Mutations in a nanobody designed against a Paenibacillus nuclear transport factor 2 family protein

The target was a nuclear transport factor 2 family protein from Paenibacillus, possibly a single domain of it.

Target sequence: MNLITKEAVDRFTIMHDQYISDWHEAMATGDTTALDRMAKAYYVAFFDNPSAKPLFFNAEESWKGMQDSVNQLLGDHKNFDHRVIRLKDNEQAVVFYDLSITYRDNKVAQFFTIENWQFIDGNWLIQSEIQQRII

Starting nanobody, numbered sequentially along the chain: QVQLQESGGGLVQPGGSLRLSCAASGSLFDLSTLGWYRQDPGKGRELVALIDPLGATKYAGSVKGRFTISRDNAKNTVYLEMSSLKPEDTAVYYCNADPGGVLPGGKDFWGQGTQVTVSS

Predicted complex (target, then binder):
């Protein structure tokens, strides 16, 4: 079992704070260049309701989706509430939070989100996500 | 998967009225911006009307005042009420659902189209 130090958790948290800040900046400006944190084999599993099969999107599809989301929701907000960060070791982390999305100042969607991060070649990258629709 | 099916097209005389319907099956209808587009053979698709998840609408200048888009989320259906129809409104009309603001993957969905013909 690898020991997880407070310093390792703090360093990951600073990186993840920056990722959230990059989302806020992208939603304000339309510039998505700082959002490219996906690993090569990245995917997201999207659950609209518990009885339905998920939709899957790979890295290329998700990149287009991020750009489309920022363009369509420019000036609106994505809020990352109740975040929990769990390091599995010095190279693997899990983050989960409630993602809320506004459109013209109205909350139109909410997802419970899980991110699986991997430390690859000196950088933290997202290997996969799960999104479960709440609202 | 989201599937869209248009209905209500047909032949009508100038000045007449038609109501198009587009029924959706599957999820994400309530989160989508819905639209009607039209297309003549050999031309690109032209936006006719949009309605967002909050009910706000936008119209092409050529149809403003004559066409009304509406949505019924309980029935997963979007409508286009067309009045004062002109020969230039003749086209295949397509329904579109775009959940792209909230869907990872940036995908929208199209119906197969319904023909509207306004003959003089």
């Amino acid at each position: 079992m690898n020991l997880i130090t407070k310093e390792a958790v703090d360093r990951f948290t600073i990186m993840h704070d920056q990722y959230i800040s990059d989302w806020h900046e992208a939603m304000a400006t339309g510039d998505t260049t700082a959002l490219d944190r996906m690993a090569k084999a990245y995917y997201v599993a999207f659950f609209d309701n518990p009885s339905a099969k998920p939709l899957f999107f790979n890295a290329e599809e998700s990149w287009k989706g991020m750009q489309d989301s920022v363009n369509q929701l420019l000036g609106d907000h994505k809020n990352f509430d109740h975040r929990v960060i769990r390091l599995k070791d010095n190279e693997q982390a899990v983050v989960f939070y409630d993602l809320s999305i506004t459109y013209r100042d109205n909350k139109v969607a909410q997802f419970f989100t899980i991110e699986n991060w991997q430390f690859i070649d000196g950088n933290w990258l997202i290997q996969s996500e799960i999104q479960q629709r709440i609202i | 998967q989201v599937q869209l099916q248009e209905s209500g097209g047909g032949l009508v005389q100038p000045g007449g009225s038609l109501r198009l319907s587009c029924a959706a099956s599957g999820s994400l209808f309530d989160l989508s911006t819905l639209g009607w587009y039209r297309q003549d053979p050999g031309k690109g698709r032209e936006l006719v009307a949009l309605i967002d998840p909050l009910g706000a609408t936008k119209y092409a200048g050529s149809v403003k005042g004559r066409f009304t888009i509406s949505r019924d989320n309980a029935k997963n259906t979007v409508y286009l009420e067309m009045s004062s129809l002109k020969p230039e409104d003749t086209a295949v009309y397509y329904c579109n659902a775009d959940p792209g603001g909230v869907l990872p993957g940036g995908k929208d969905f199209w119906g197969q189209g319904t023909q509207v013909t306004v003959s003089s």

All structures and binding outcomes were computed, and none was tested by experiment.

(1) Predicted binding after the mutation A to D at position 56, in CDR2, was on par with that of the current lead, at this stage the starting design. The alanine had only grazed target R104, whereas the aspartate formed a salt bridge with it. Charge pairs on an exposed loop compete with water, which may explain the lack of gain. A56 was retained.

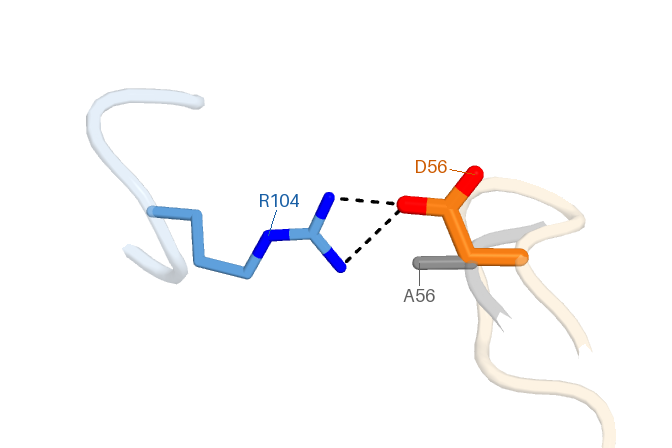
A to D at position 56 beside target R104, with the old side chain in gray, the new one in orange and target residues in blue. In every panel, a dashed line is a polar contact in that particular model; the description keeps to bonds found in a majority of the models.

(2) For L to Y at position 54, in CDR2, the computation gave weaker binding than for the current lead. The leucine had rested against target Y103 and N106. The tyrosine met target V108 instead, and binder D52 lost its packing against Y103. The ring apparently could not take over the leucine's place, and L54 was kept.

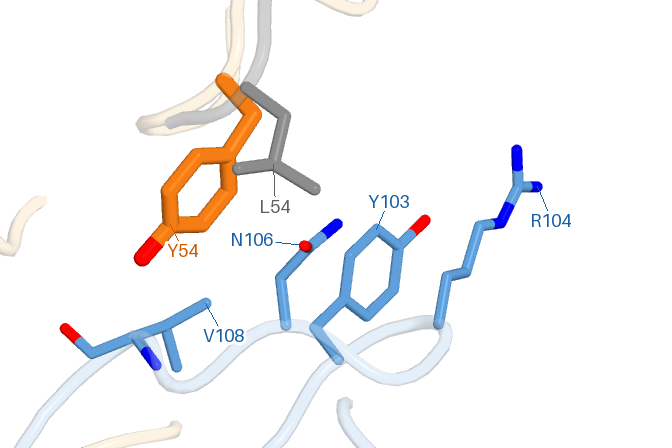
L to Y at position 54, with target Y103, R104, N106 and V108.

(3) Benchmarked against the current lead, the mutant with L to E at position 31, in CDR1, ranked lower for predicted binding. The leucine had lain against target R133, and the glutamate formed a salt bridge with it. However, binder D30 lost its own bridge to R133, and binder D52 lost its bridge to target R104. The adjacent acids may have competed for the same arginine, so the new charge displaced an existing pair. The mutation was dropped.

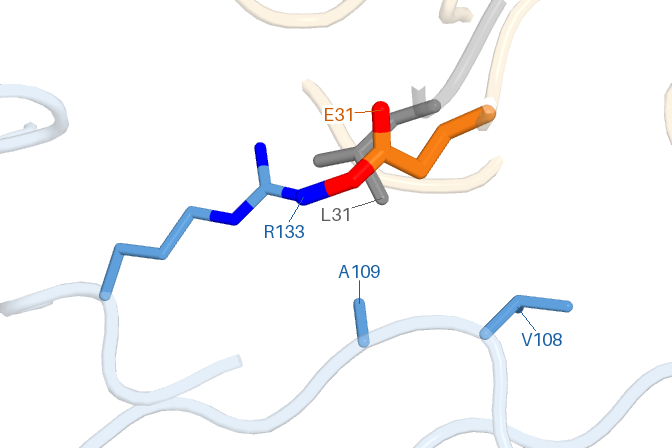
L to E at position 31, with target V108, A109 and R133.

(4) Modelling of D to N at position 98, in CDR3, placed the mutant level with the current lead. Aspartate and asparagine both made only marginal contact with target Q72. Removing the charge while keeping the shape seemed to matter little here, and D98 stayed.

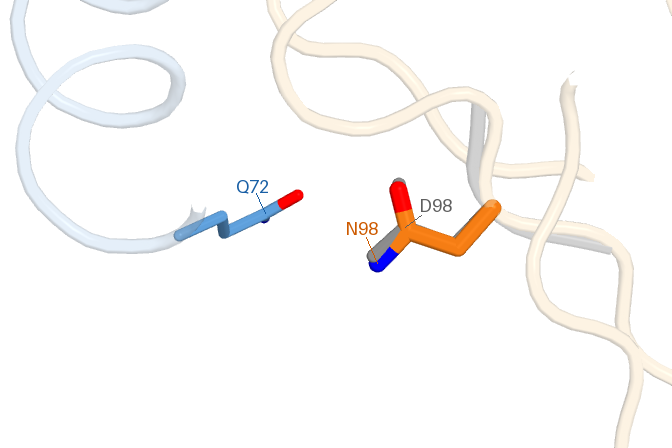
D to N at position 98, with target Q72.

(5) The predicted effect of L to A at position 103, in CDR3, was neutral relative to the current lead. The leucine had lain against target F46 and F57, while the alanine made no lasting contact. Binder V102 also left target I101 and A109, and binder L28 gained a backbone hydrogen bond to target D48. The contacts did not readily explain why so much nonpolar packing could be lost without penalty. L103 was retained.

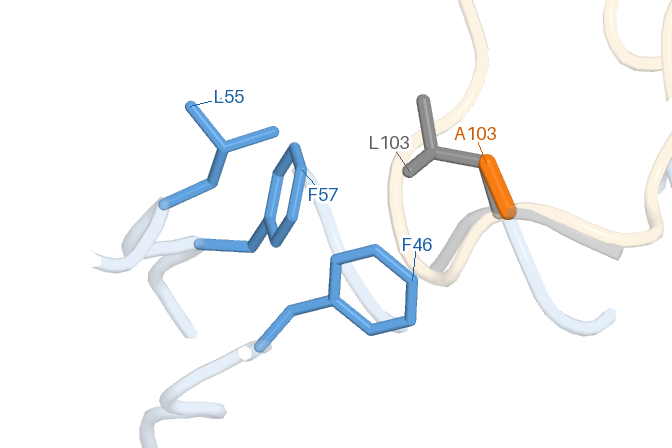
L to A at position 103, with target F46, L55 and F57.

(6) With L to V at position 31, the nanobody was predicted to bind much like the current lead. Where the leucine had leaned on target R133, the shorter valine only brushed R133 and V108. Binder S27 gained a hydrogen bond to the backbone of target D48, and binder V102 lost contact with target I101. Unlike glutamate, this small nonpolar residue left the D30 salt bridge intact, which may be why it was tolerated. It was not adopted.

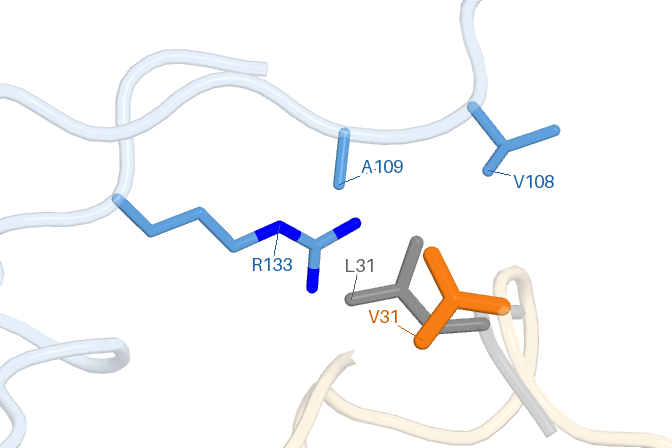
L to V at position 31, with target V108, A109 and R133.

(7) Predicted binding after P to I at position 53, in CDR2, was better than that of the current lead. The proline had scarcely reached target Y103, whereas the isoleucine settled against both Y103 and V108. Its branched hydrocarbon side chain probably covered a nonpolar patch on the target's strands that proline had left open, and no other contact was lost. This mutant became the current lead.

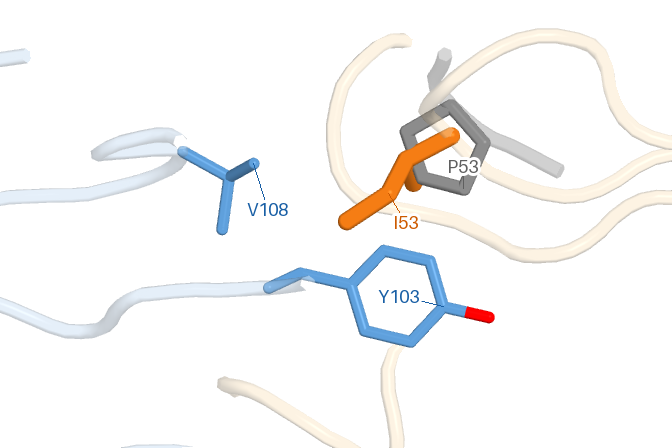
P to I at position 53, with target Y103 and V108.

(8) For L to Q at position 54, the computation gave weaker binding than for the current lead, in which the leucine contacted target Y103, R104 and N106. The glutamine hydrogen-bonded to the backbone of Y103 and lay against Y103 and V108, but gave up R104 and N106. Binder S27 also lost its packing against target D48. Like tyrosine, glutamine had exchanged N106 for V108, suggesting that leucine's fit mattered more than an added hydrogen bond. L54 was kept.

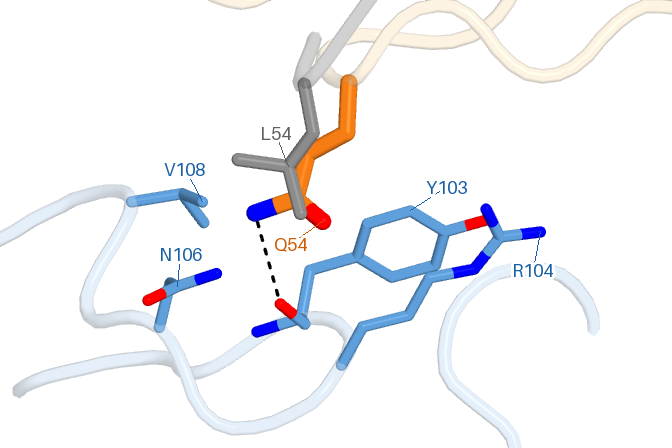
L to Q at position 54, with target Y103, R104, N106 and V108.

(9) Compared with the current lead, the mutant with D to S at position 30, in CDR1, ranked lower for predicted binding. The salt bridge to target R133 was reduced to a hydrogen bond. Binder S27 gained a backbone hydrogen bond to R133 but no longer sat snugly against target D48. Neutral partners evidently did not make up for a negative charge facing this arginine, and D30 was retained.

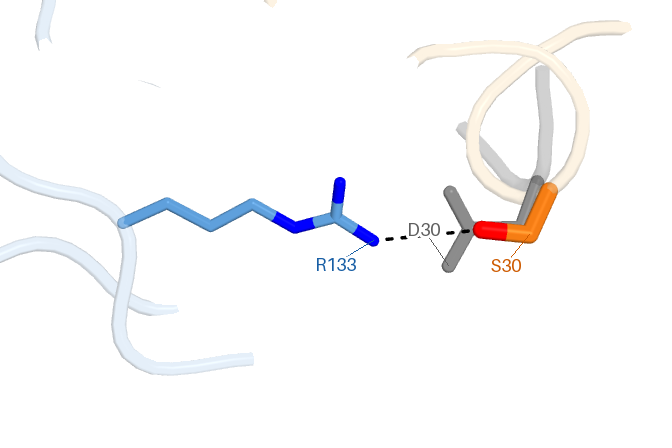
D to S at position 30, with target R133.

(10) Modelling of G to T at position 100, in CDR3, placed the mutant level with the current lead. The glycine had skimmed G65, D68, S69 and Q72 on a target helix, and the threonine formed a hydrogen bond to Q72. There was room for a small polar side chain, but its bond may have been worth little more than those to the water it replaced. G100 stayed.

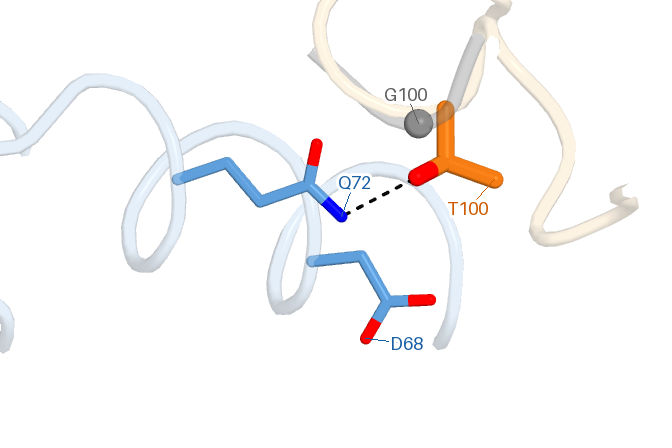
G to T at position 100, with target D68 and Q72.

(11) The effect of L to F at position 31, judged against the current lead, was a reduction in predicted binding. The phenylalanine kept the leucine's contact with target R133 and also lay against A109. Binder S27 gained a backbone hydrogen bond to R133 but lost its packing against target D48, and binder V102 parted from target I101. Since the smaller valine had been tolerated, the ring may have been bulky enough to unsettle its surroundings. The mutation was dropped.

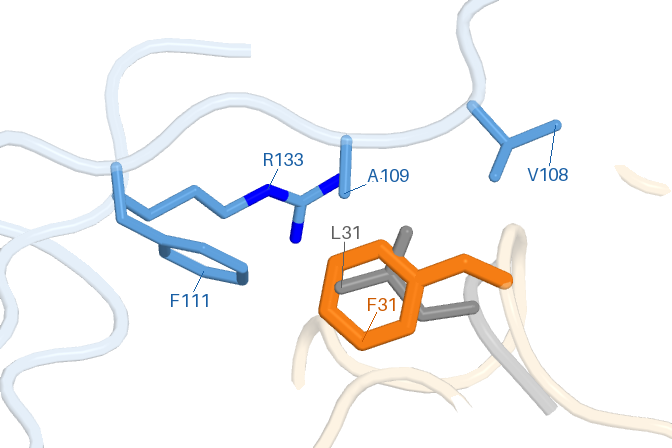
L to F at position 31, with target V108, A109, F111 and R133.

(12) With G to M at position 101, in CDR3, the nanobody was predicted to be a stronger binder than the current lead. The methionine preserved the glycine's backbone hydrogen bonds to target S69 and Q72 and added side-chain packing against Q72, L73 and Y103. Binder V102 lost contact with target I101 and A109, and binder G106 lost a main-chain hydrogen bond with target E61. The flexible, nonpolar side chain probably filled enough space between helix and strand to outweigh these losses. This mutant, which also carried I53, became the current lead.

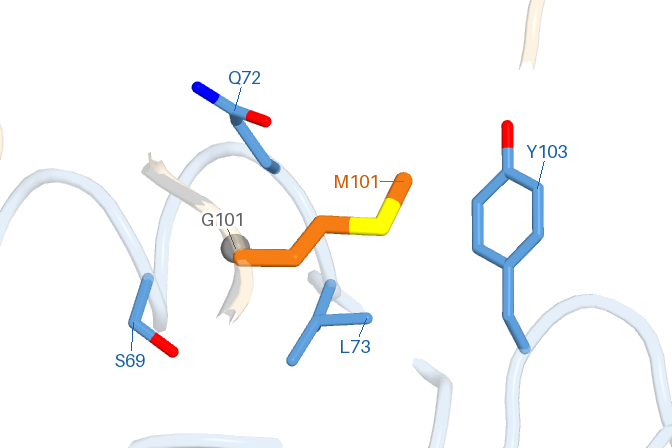
G to M at position 101, with target S69, Q72, L73 and Y103.

(13) Predicted binding after P to Y at position 104, in CDR3, was worse than that of the current lead. The proline had nestled against target V44, F46 and F57, and the tyrosine kept the phenylalanines but lost V44. Proline's compact ring may have fitted this hydrophobic patch more closely, and its restricted backbone may have helped to shape the loop. P104 was retained.

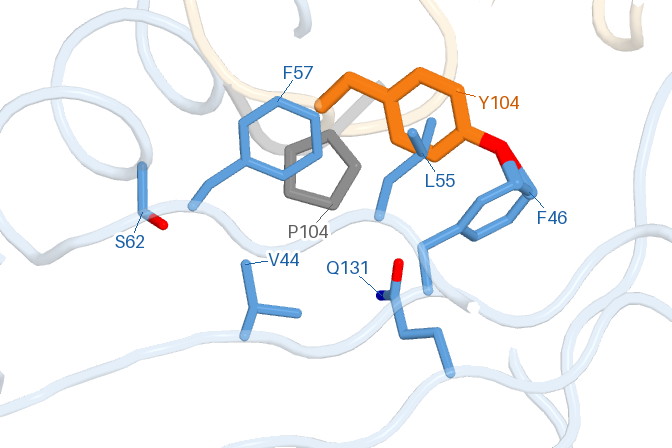
P to Y at position 104, with target V44, F46, F57 and nearby residues.

(14) For G to E at position 106, in CDR3, the computation gave binding unaltered from the current lead. The glycine backbone had hydrogen-bonded to target K64. The glutamate lay along K64 without forming a salt bridge, and its main chain bonded with that of target E61. Elsewhere, binder V102 regained target I101, and binder L103 exchanged target F57 for L55. Binder G100 and M101 lost backbone hydrogen bonds to target S69 and Q72, respectively, and binder D98 came near the like charge of target D68. Gains and losses across the loop appeared to cancel, and G106 stayed.

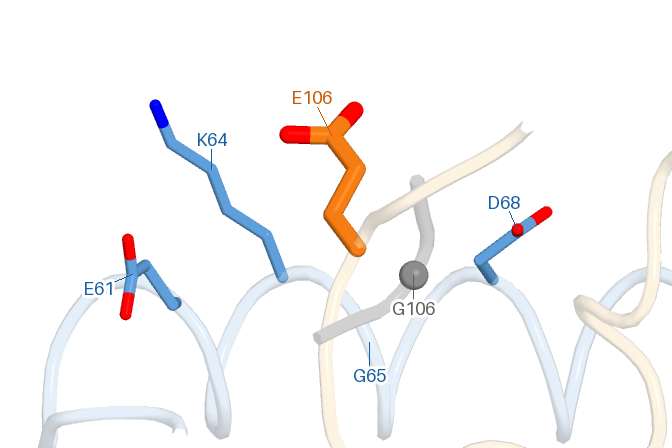
G to E at position 106, with target E61, K64, G65 and D68.

(15) Benchmarked against the current lead, the mutant with S to I at position 27, in CDR1, ranked equally for predicted binding. The serine had both touched and hydrogen-bonded to target D48. The isoleucine could not make that side-chain bond but lay against D48 and target L55. This looked like an even trade of polar for nonpolar contact, and S27 was kept.

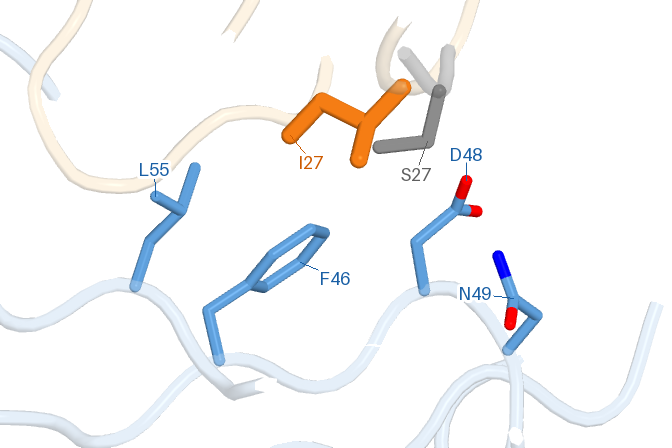
S to I at position 27, with target F46, D48, N49 and L55.

(16) Modelling of D to S at position 108, in CDR3, placed the mutant level with the current lead. Neither side chain made a persistent contact with the target, so the lost charge presumably had no bearing on the interface. D108 was retained.

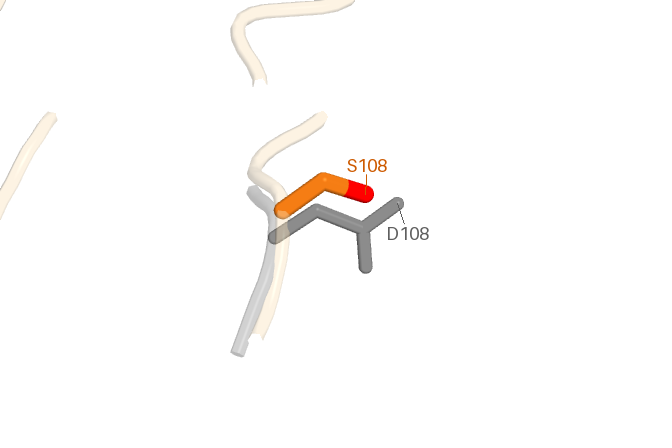
D to S at position 108, with no target residue close enough to be drawn.

(17) The predicted effect of L to M at position 28, in CDR1, was neutral relative to the current lead. Like the leucine, the methionine rested against target F46 and D48. It added a backbone hydrogen bond to D48, and binder V102 regained target I101. Nonpolar side chains of similar size appeared interchangeable here, and L28 stayed.

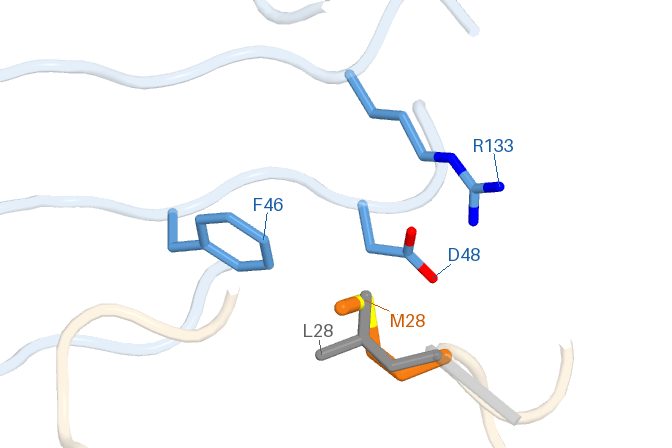
L to M at position 28, with target F46, D48 and R133.

The best design overall was the mutant from paragraph 12, combining P to I at position 53 with G to M at position 101. Its predicted binding was far better than that of the starting nanobody, and its interface was modelled with confidence.

Final sequence: QVQLQESGGGLVQPGGSLRLSCAASGSLFDLSTLGWYRQDPGKGRELVALIDILGATKYAGSVKGRFTISRDNAKNTVYLEMSSLKPEDTAVYYCNADPGMVLPGGKDFWGQGTQVTVSS

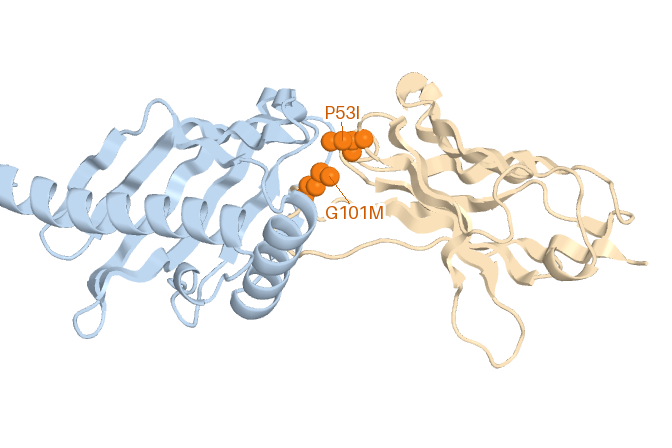
The final complex, with the target in pale blue, the nanobody in pale orange and the side chains that differed from the start as orange spheres.

For this target, the predictions favored nonpolar side chains that extended the packing around target Y103. Isoleucine at binder position 53 covered Y103 and V108, and methionine at 101 reached Q72, L73 and Y103 while its backbone stayed bonded to S69 and Q72. Binder D52 hydrogen-bonded to the same tyrosine, and leucine was preferred at 54, against target Y103, R104 and N106.

Elsewhere, the predictions favored proline at binder position 104, against target V44, F46 and F57, and a negative charge at 30, paired with target R133. Position 31 was best served by a modest aliphatic residue such as leucine or valine. Binder L28 and L103 also contacted the target's aromatic patch, although methionine and alanine, respectively, were tolerated in their place. The mutations tried at 27, 56, 98, 100, 106 and 108 made no appreciable predicted difference.

The choices to avoid, according to the predictions, were aromatic rings at binder positions 31, 54 and 104, glutamine at 54, a second acid at 31 and loss of the charge at 30. New salt bridges and hydrogen bonds did not by themselves improve predicted binding, whereas both gains came from a larger nonpolar side chain where the starting residue had left room.